Side-chain substitutions in a minibinder for thiamine-phosphate synthase

The target was thiamine-phosphate synthase from Echinicola.

Target sequence: MTKINSLHYITPNLDHPKDYLDAIQSYCEAGGKWVQLRMKAFPKAVILRTAFGAKEICQRYGCSLIINDHPEIAHKSGADGVHVGKKDKSAKDIRECYGDRLLIGATANTLDDILVAAPVADYIGLGPLRYTSTKKDLSPILGIDGYQKIIPKSKNIFPHLPIIAIGGIIQDDLPALKAARLDGVAISGLLQKSSTPQILIEEIKNTFAYVDHCQ

Starting binder sequence: SALERLFDLADEVSRNIEDYSDDDIRAIIEDFKRYRAAGQPEESARWIEFDIDFLEYVLRQRQ

Co-folded model of the target and the binder:
Amino acid sequence: MTKINSLHYITPNLDHPKDYLDAIQSYCEAGGKWVQLRMKAFPKAVILRTAFGAKEICQRYGCSLIINDHPEIAHKSGADGVHVGKKDKSAKDIRECYGDRLLIGATANTLDDILVAAPVADYIGLGPLRYTSTKKDLSPILGIDGYQKIIPKSKNIFPHLPIIAIGGIIQDDLPALKAARLDGVAISGLLQKSSTPQILIEEIKNTFAYVDHCQ
Amino acid sequence: SALERLFDLADEVSRNIEDYSDDDIRAIIEDFKRYRAAGQPEESARWIEFDIDFLEYVLRQRQ
Repeated sequence: MTKINSLHYITPNLDHPKDYLDAIQSYCEAGGKWVQLRMKAFPKAVILRTAFGAKEICQRYGCSLIINDHPEIAHKSGADGVHVGKKDKSAKDIRECYGDRLLIGATANTLDDILVAAPVADYIGLGPLRYTSTKKDLSPILGIDGYQKIIPKSKNIFPHLPIIAIGGIIQDDLPALKAARLDGVAISGLLQKSSTPQILIEEIKNTFAYVDHCQ
Repeated sequence: SALERLFDLADEVSRNIEDYSDDDIRAIIEDFKRYRAAGQPEESARWIEFDIDFLEYVLRQRQ
């Protein structure tokens, strides 16, 4: 079973831990296989208790669980991995501490960021594709042109490292992202707001189907 | 308050699961259920249900 997929659902900001668990369950029921629990507004104690519930749901559906920012919570809850941004604990330090017990995802905004993270990361979130008001980020917008410049260089050096597009992805972006040789997409609010999540999930899977077989 | 201490206890269980017996955990669940039965504001009631669900998860993992 592949633990890294072409669709990475990231929980949006929600008001209560039970809302996070409900969102994860709905995603898994709709055919999702790869999710990140991201609870920026809550203390670690609440995130830890929520992560145990998320793990139970993901295990039931055969879904891979990633914890945002907190490798100790990922380890204690039995999650499959952790995802870190550039201002979080470094991917290198996490690999040194946890070895292969955790999958490690790392955010990248440039090719240089990929070069730093690639020796220790299992996948890269590369972006942002466009501006999003949900995250303060001083990094320049990549756009499709940015992906077209970075992806070939990265794949020449690290041909087996999955690169997932992040930052403001919408459904109409999928053909251009596939053409730019992304291995998948991370989405949050798009899936949460969809009235037909099963159809959206299936479309994303079909767009990147080759990637799922290479993991 | 006593309810706040109960929420703190659920947090401690999450960090030290192996230190709590099944009977310890069942007792904590019953304390939460007594607060629920006594009536609570909706926000507190949602947090009570969350921690009951968490503690029941801990018991299930031991089976």

Nothing here was measured; all structures and effects on binding are computed predictions.

The first variant carried R15->K in helix 1 of the binder, where R15 made a backbone hydrogen bond to target K76. Following this substitution, the modelled complex was more stable, and the variant became the parent sequence. K15 only grazed target A45, L48 and K76, while binder W47 gained a backbone hydrogen bond to target H16. The local contacts did not explain the gain.

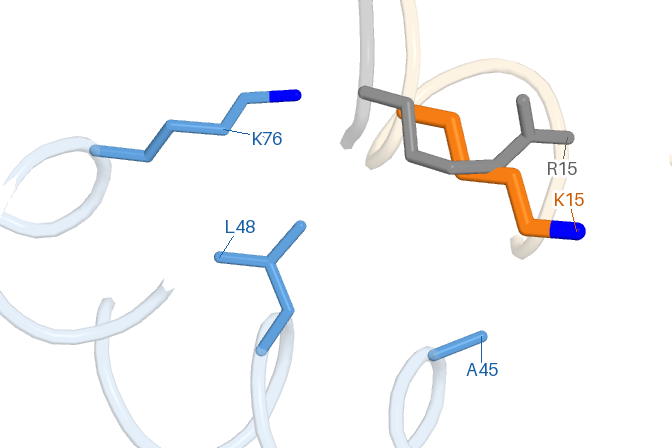
R15->K beside target A45, L48 and K76, with the old side chain in gray, the new one in orange and target residues in blue. Only one of the repeated predictions is pictured each time, with dashes for its possible hydrogen bonds; a bond that most other predictions lack is treated as absent in the text.

W47->R and F50->E were made together in helix 3. W47 lay against target H16, P17, F42 and V46, and F50 against target H16, P17, K18, L21, R49 and T50. The pair was predicted to strongly disfavor complex formation, and the variant could not be placed reliably on the target. Exchanging two aromatic rings for charged groups probably removed much of the nonpolar packing.

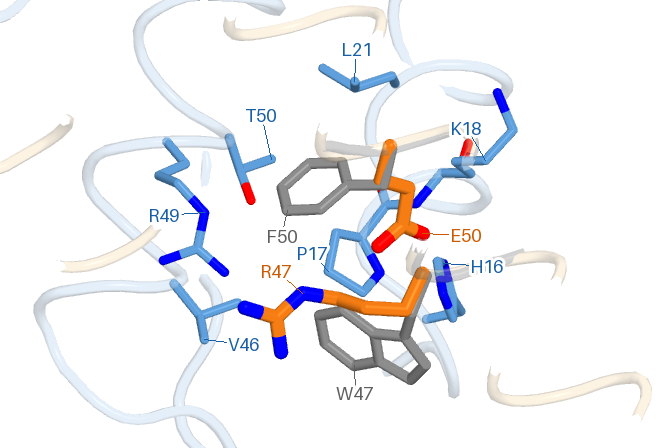
W47->R and F50->E overlaid on the parent pose, with target H16, P17, K18, L21, V46, R49 and T50.

I17->E changed a binder loop residue that rested on target F52. For this variant, the predicted affinity declined sharply. E17 made no lasting target contact, and the hydrogen bond from binder W47 to target H16 disappeared. A carboxylate is costly to remove from water and was presumably a poor partner for the phenyl ring.

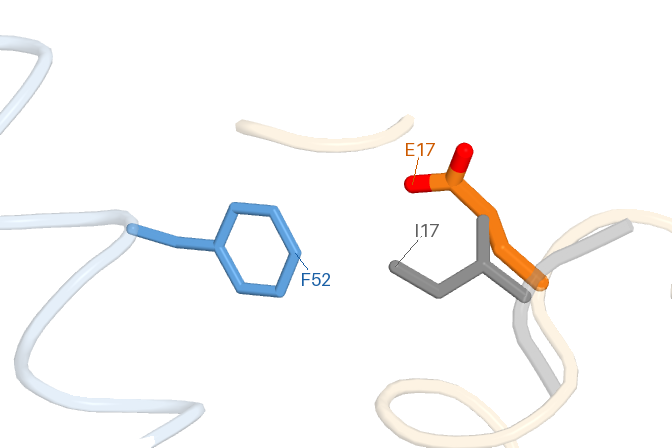
I17->E next to target F52.

The next variant combined F50->L and D51->E in helix 3, altering the ring that lay between target P17 and R49 and the aspartate that formed a salt bridge with R49. Following these substitutions, the computed complex was far less stable, with no dependable binding geometry. Although both were chemically conservative, leucine may have filled the space poorly, or the longer glutamate may have misplaced the charge.

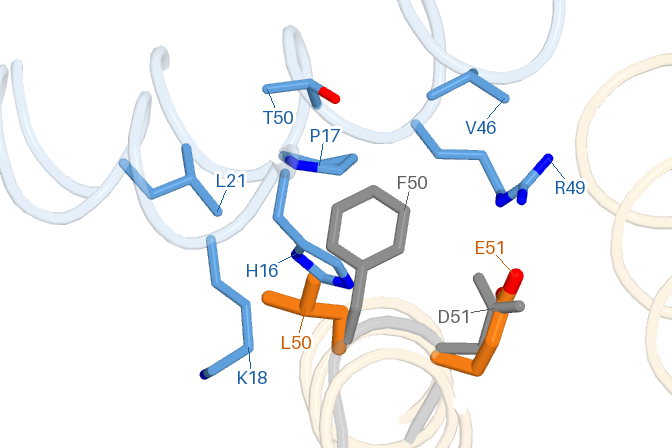
F50->L and D51->E overlaid on the parent pose, with target residues including H16, P17, K18, R49 and T50.

In helix 1, A10->D and S14->D replaced an alanine that brushed target R49 and a serine that sat against target L48 and R49. The prediction was that they strongly disfavored complex formation, and no clear arrangement of the two chains emerged. Acids near an arginine might seem attractive, but these may have been too confined to stay hydrated, or repelled by binder D11, which already paired with R49.

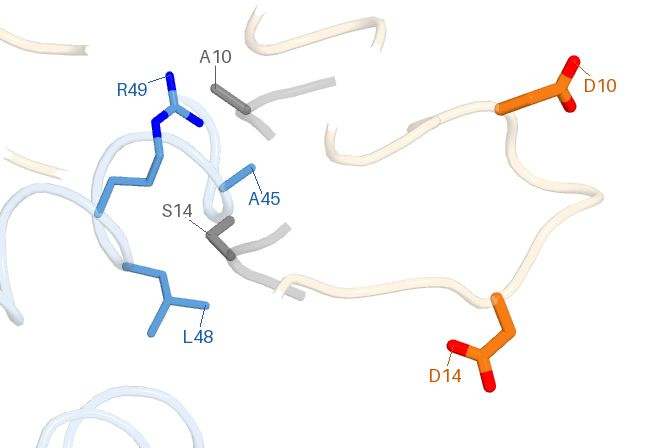
A10->D and S14->D superimposed on the parent pose, near target A45, L48 and R49.

D53->Y and F54->Q altered neighbors in helix 3. D53 formed a salt bridge with target K18, and F54 lay against target R49 and F52. For this variant, the expected affinity fell steeply, and the binder's position was uncertain. Loss of the ion pair, loss of aromatic packing or the bulk of the new tyrosine could each have been responsible.

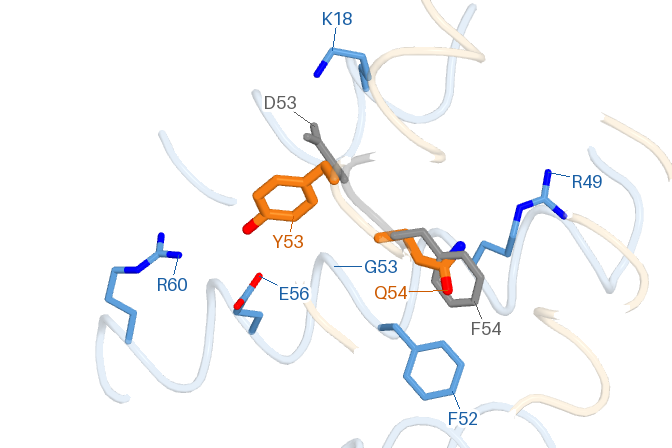
D53->Y and F54->Q overlaid on the parent pose, with target residues including K18, R49, F52 and E56.

S14->A and K15->A shortened two helix 1 side chains, the first in contact with target L48 and R49, the second just reaching target A45, L48 and K76. With both in place, the modelled complex was about equally stable, and the parent sequence was retained. A14 kept the serine's contacts, and A15 still brushed L48 and K76. Neither the serine hydroxyl nor the lysine charge appeared essential.

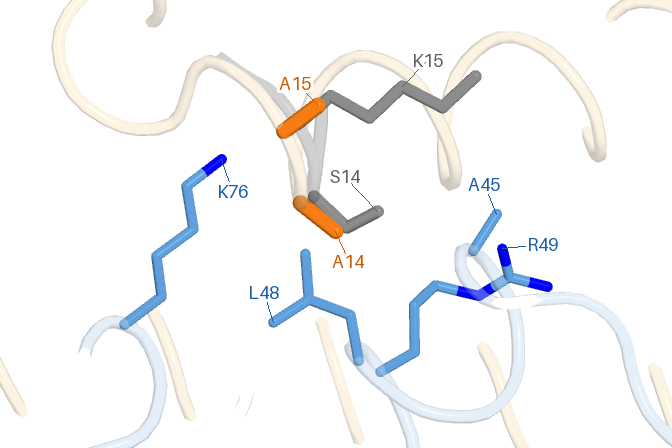
S14->A and K15->A beside target A45, L48, R49 and K76.

E43->T and R60->K lay toward opposite ends of helix 3, where E43 lightly touched target H16 and R60 formed a salt bridge with target E56. Together they were predicted to disfavor complex formation. K60 preserved the salt bridge, but T43 had no persistent target contact, and binder W47 lost its hydrogen bond to target H16. The cost may have arisen near H16 or from a less favorable ion pair.

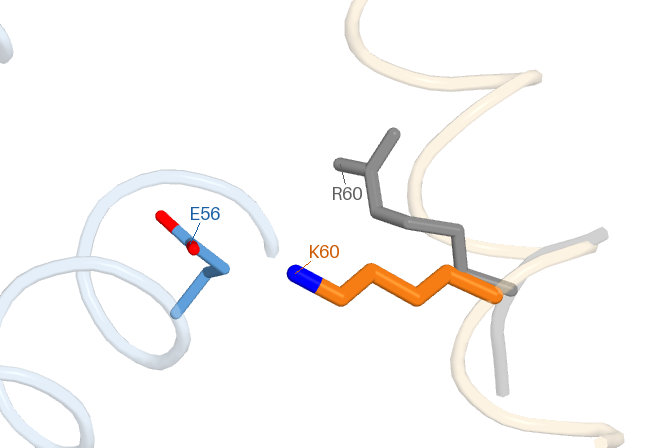
R60->K next to target E56.

E49->R and D51->A replaced two acids in helix 3. Binder E49 leaned on target K18, while D51 paired with target R49. The computed affinity of this variant declined greatly, and no reliable bound structure was obtained. Removing two negative charges and adding a positive one probably suited this basic part of the target poorly.

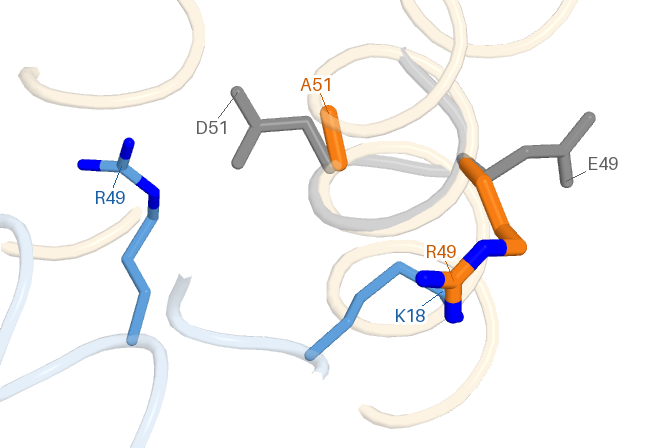
E49->R and D51->A superimposed on the parent pose, with target K18 and R49.

Also in helix 3, D53->E lengthened the acid paired with target K18, and Y57->R replaced a ring lying on target F52 and E56. Following these substitutions, the predicted complex was much less stable. E53 kept its salt bridge, and R57 touched target G53 and formed a salt bridge with E56, but no longer covered F52. Binder E49 also lost contact with target K18, and W47 its hydrogen bond to target H16. The added ion pair apparently could not make up for these losses.

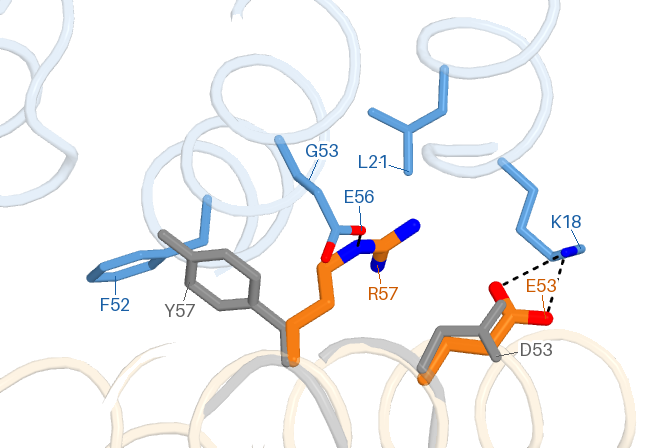
D53->E and Y57->R among target K18, L21, F52, G53 and E56.

A10->W was made alone, at the helix 1 alanine that just reached target R49. In the model it strongly disfavored complex formation, leaving the binder without a well-defined placement. The simplest inference was that an indole ring did not fit beside R49, which several binder side chains already surrounded.

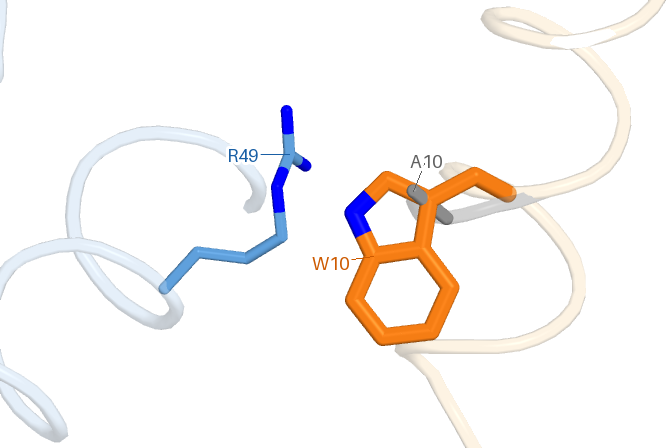
A10->W overlaid on the parent pose, beside target R49.

R36->L in helix 2 was combined with Y57->L in helix 3. R36 had no regular contact with the target, whereas Y57 rested on target F52 and E56. For this variant, the predicted affinity improved greatly, and both substitutions entered the parent sequence. L57 kept both contacts, L36 remained off the interface, and binder E49 ceased to lie against target K18. Leucine may have fitted F52 better than tyrosine while preserving the packing that arginine had lost, but an indirect contribution from L36 could not be excluded.

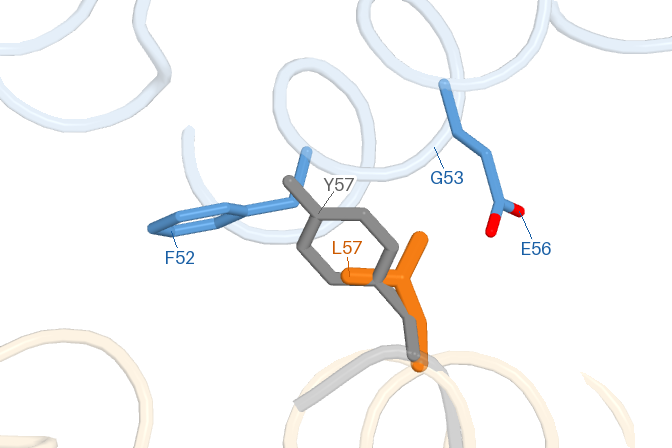
Y57->L beside target F52, G53 and E56.

E42->R reversed the charge of a helix 3 residue with no consistent target contact. After this substitution, the computed complex was about as stable as before, and the parent sequence was kept. R42 also found no partner, which probably explained the tolerance. The backbone hydrogen bond from binder K15 to target K76, present in this parent, and the salt bridge from binder R60 to target E56 were both lost without evident cost.

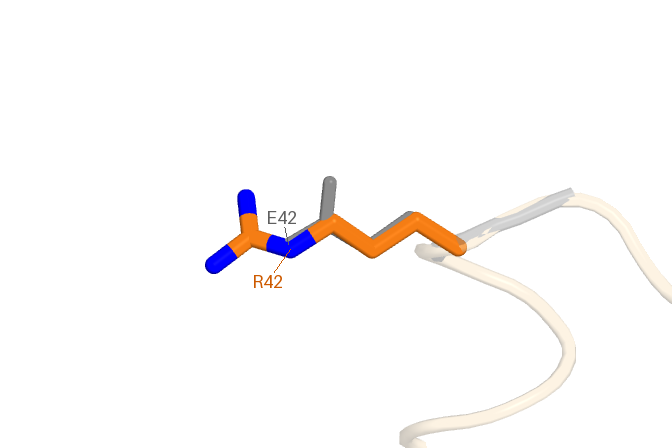
E42->R, with no target residue close enough to be drawn.

F50->Y added a hydroxyl to the helix 3 ring enclosed by target H16, P17, K18, R49 and T50, and R60->Y replaced the partner of target E56. The combination was expected to strongly disfavor complex formation and gave no trustworthy binding geometry. Since the E56 salt bridge had seemed dispensable in the preceding variant, a crowded or buried hydroxyl on Y50 was a plausible cause, although the tyrosines were not tested separately.

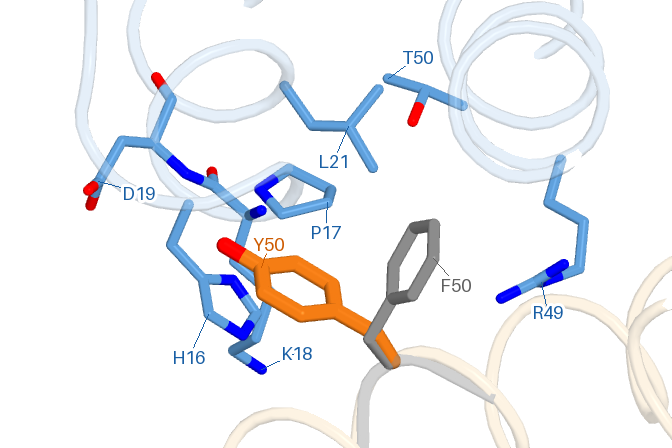
F50->Y superimposed on the parent pose, with target H16, P17, K18, D19, L21, R49 and T50.

K15->W in helix 1 was paired with Y35->F in helix 2. K15 made a backbone hydrogen bond to target K76, and Y35 had no sustained target contact. For this variant, the modelled affinity improved, and both substitutions were kept. W15 retained the hydrogen bond and spread across target K44, A45, L48 and K76, while F35 stayed off the interface. The indole probably covered nonpolar surface, including the lysines' methylene groups, though its effect was not isolated from that of F35.

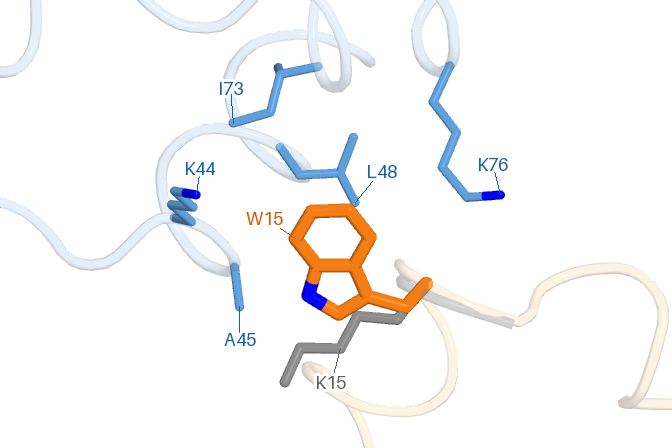
K15->W among target K44, A45, L48, I73 and K76.

This last variant was the best overall and was predicted to bind far better than the starting design, with a confidently modelled interface. It differed from the start by R15->W, Y35->F, R36->L and Y57->L.

Final binder sequence: SALERLFDLADEVSWNIEDYSDDDIRAIIEDFKRFLAAGQPEESARWIEFDIDFLELVLRQRQ

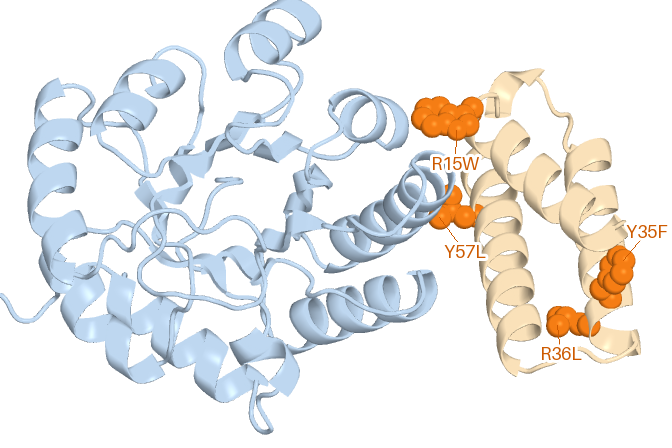
The whole final complex, with the target in pale blue, the binder in pale orange and side chains that differ from the start as orange spheres.

The predictions favored a binder that covered the target's nonpolar patches. Aromatic W47 and F50 lay around target H16 and P17, and hydrophobic I17, F54 and L57 gathered on target F52. Binder position 15 accepted several side chains, with tryptophan reaching across target A45 and L48 in the best design. Around target R49, the predictions favored aspartates at binder positions 11 and 51 and small, uncharged residues at 10 and 14. Binder R46 and R60 supplied salt bridges to target D19 and E56, although R46, like D11, was never varied.

The predictions argued against bulk at binder position 10 and an acid at 17. On the less direct evidence of paired substitutions, they also argued against acids at 10 and 14, replacing the rings at 47, 50 and 54, altering D51, and arginine at 57, even though that arginine added a salt bridge.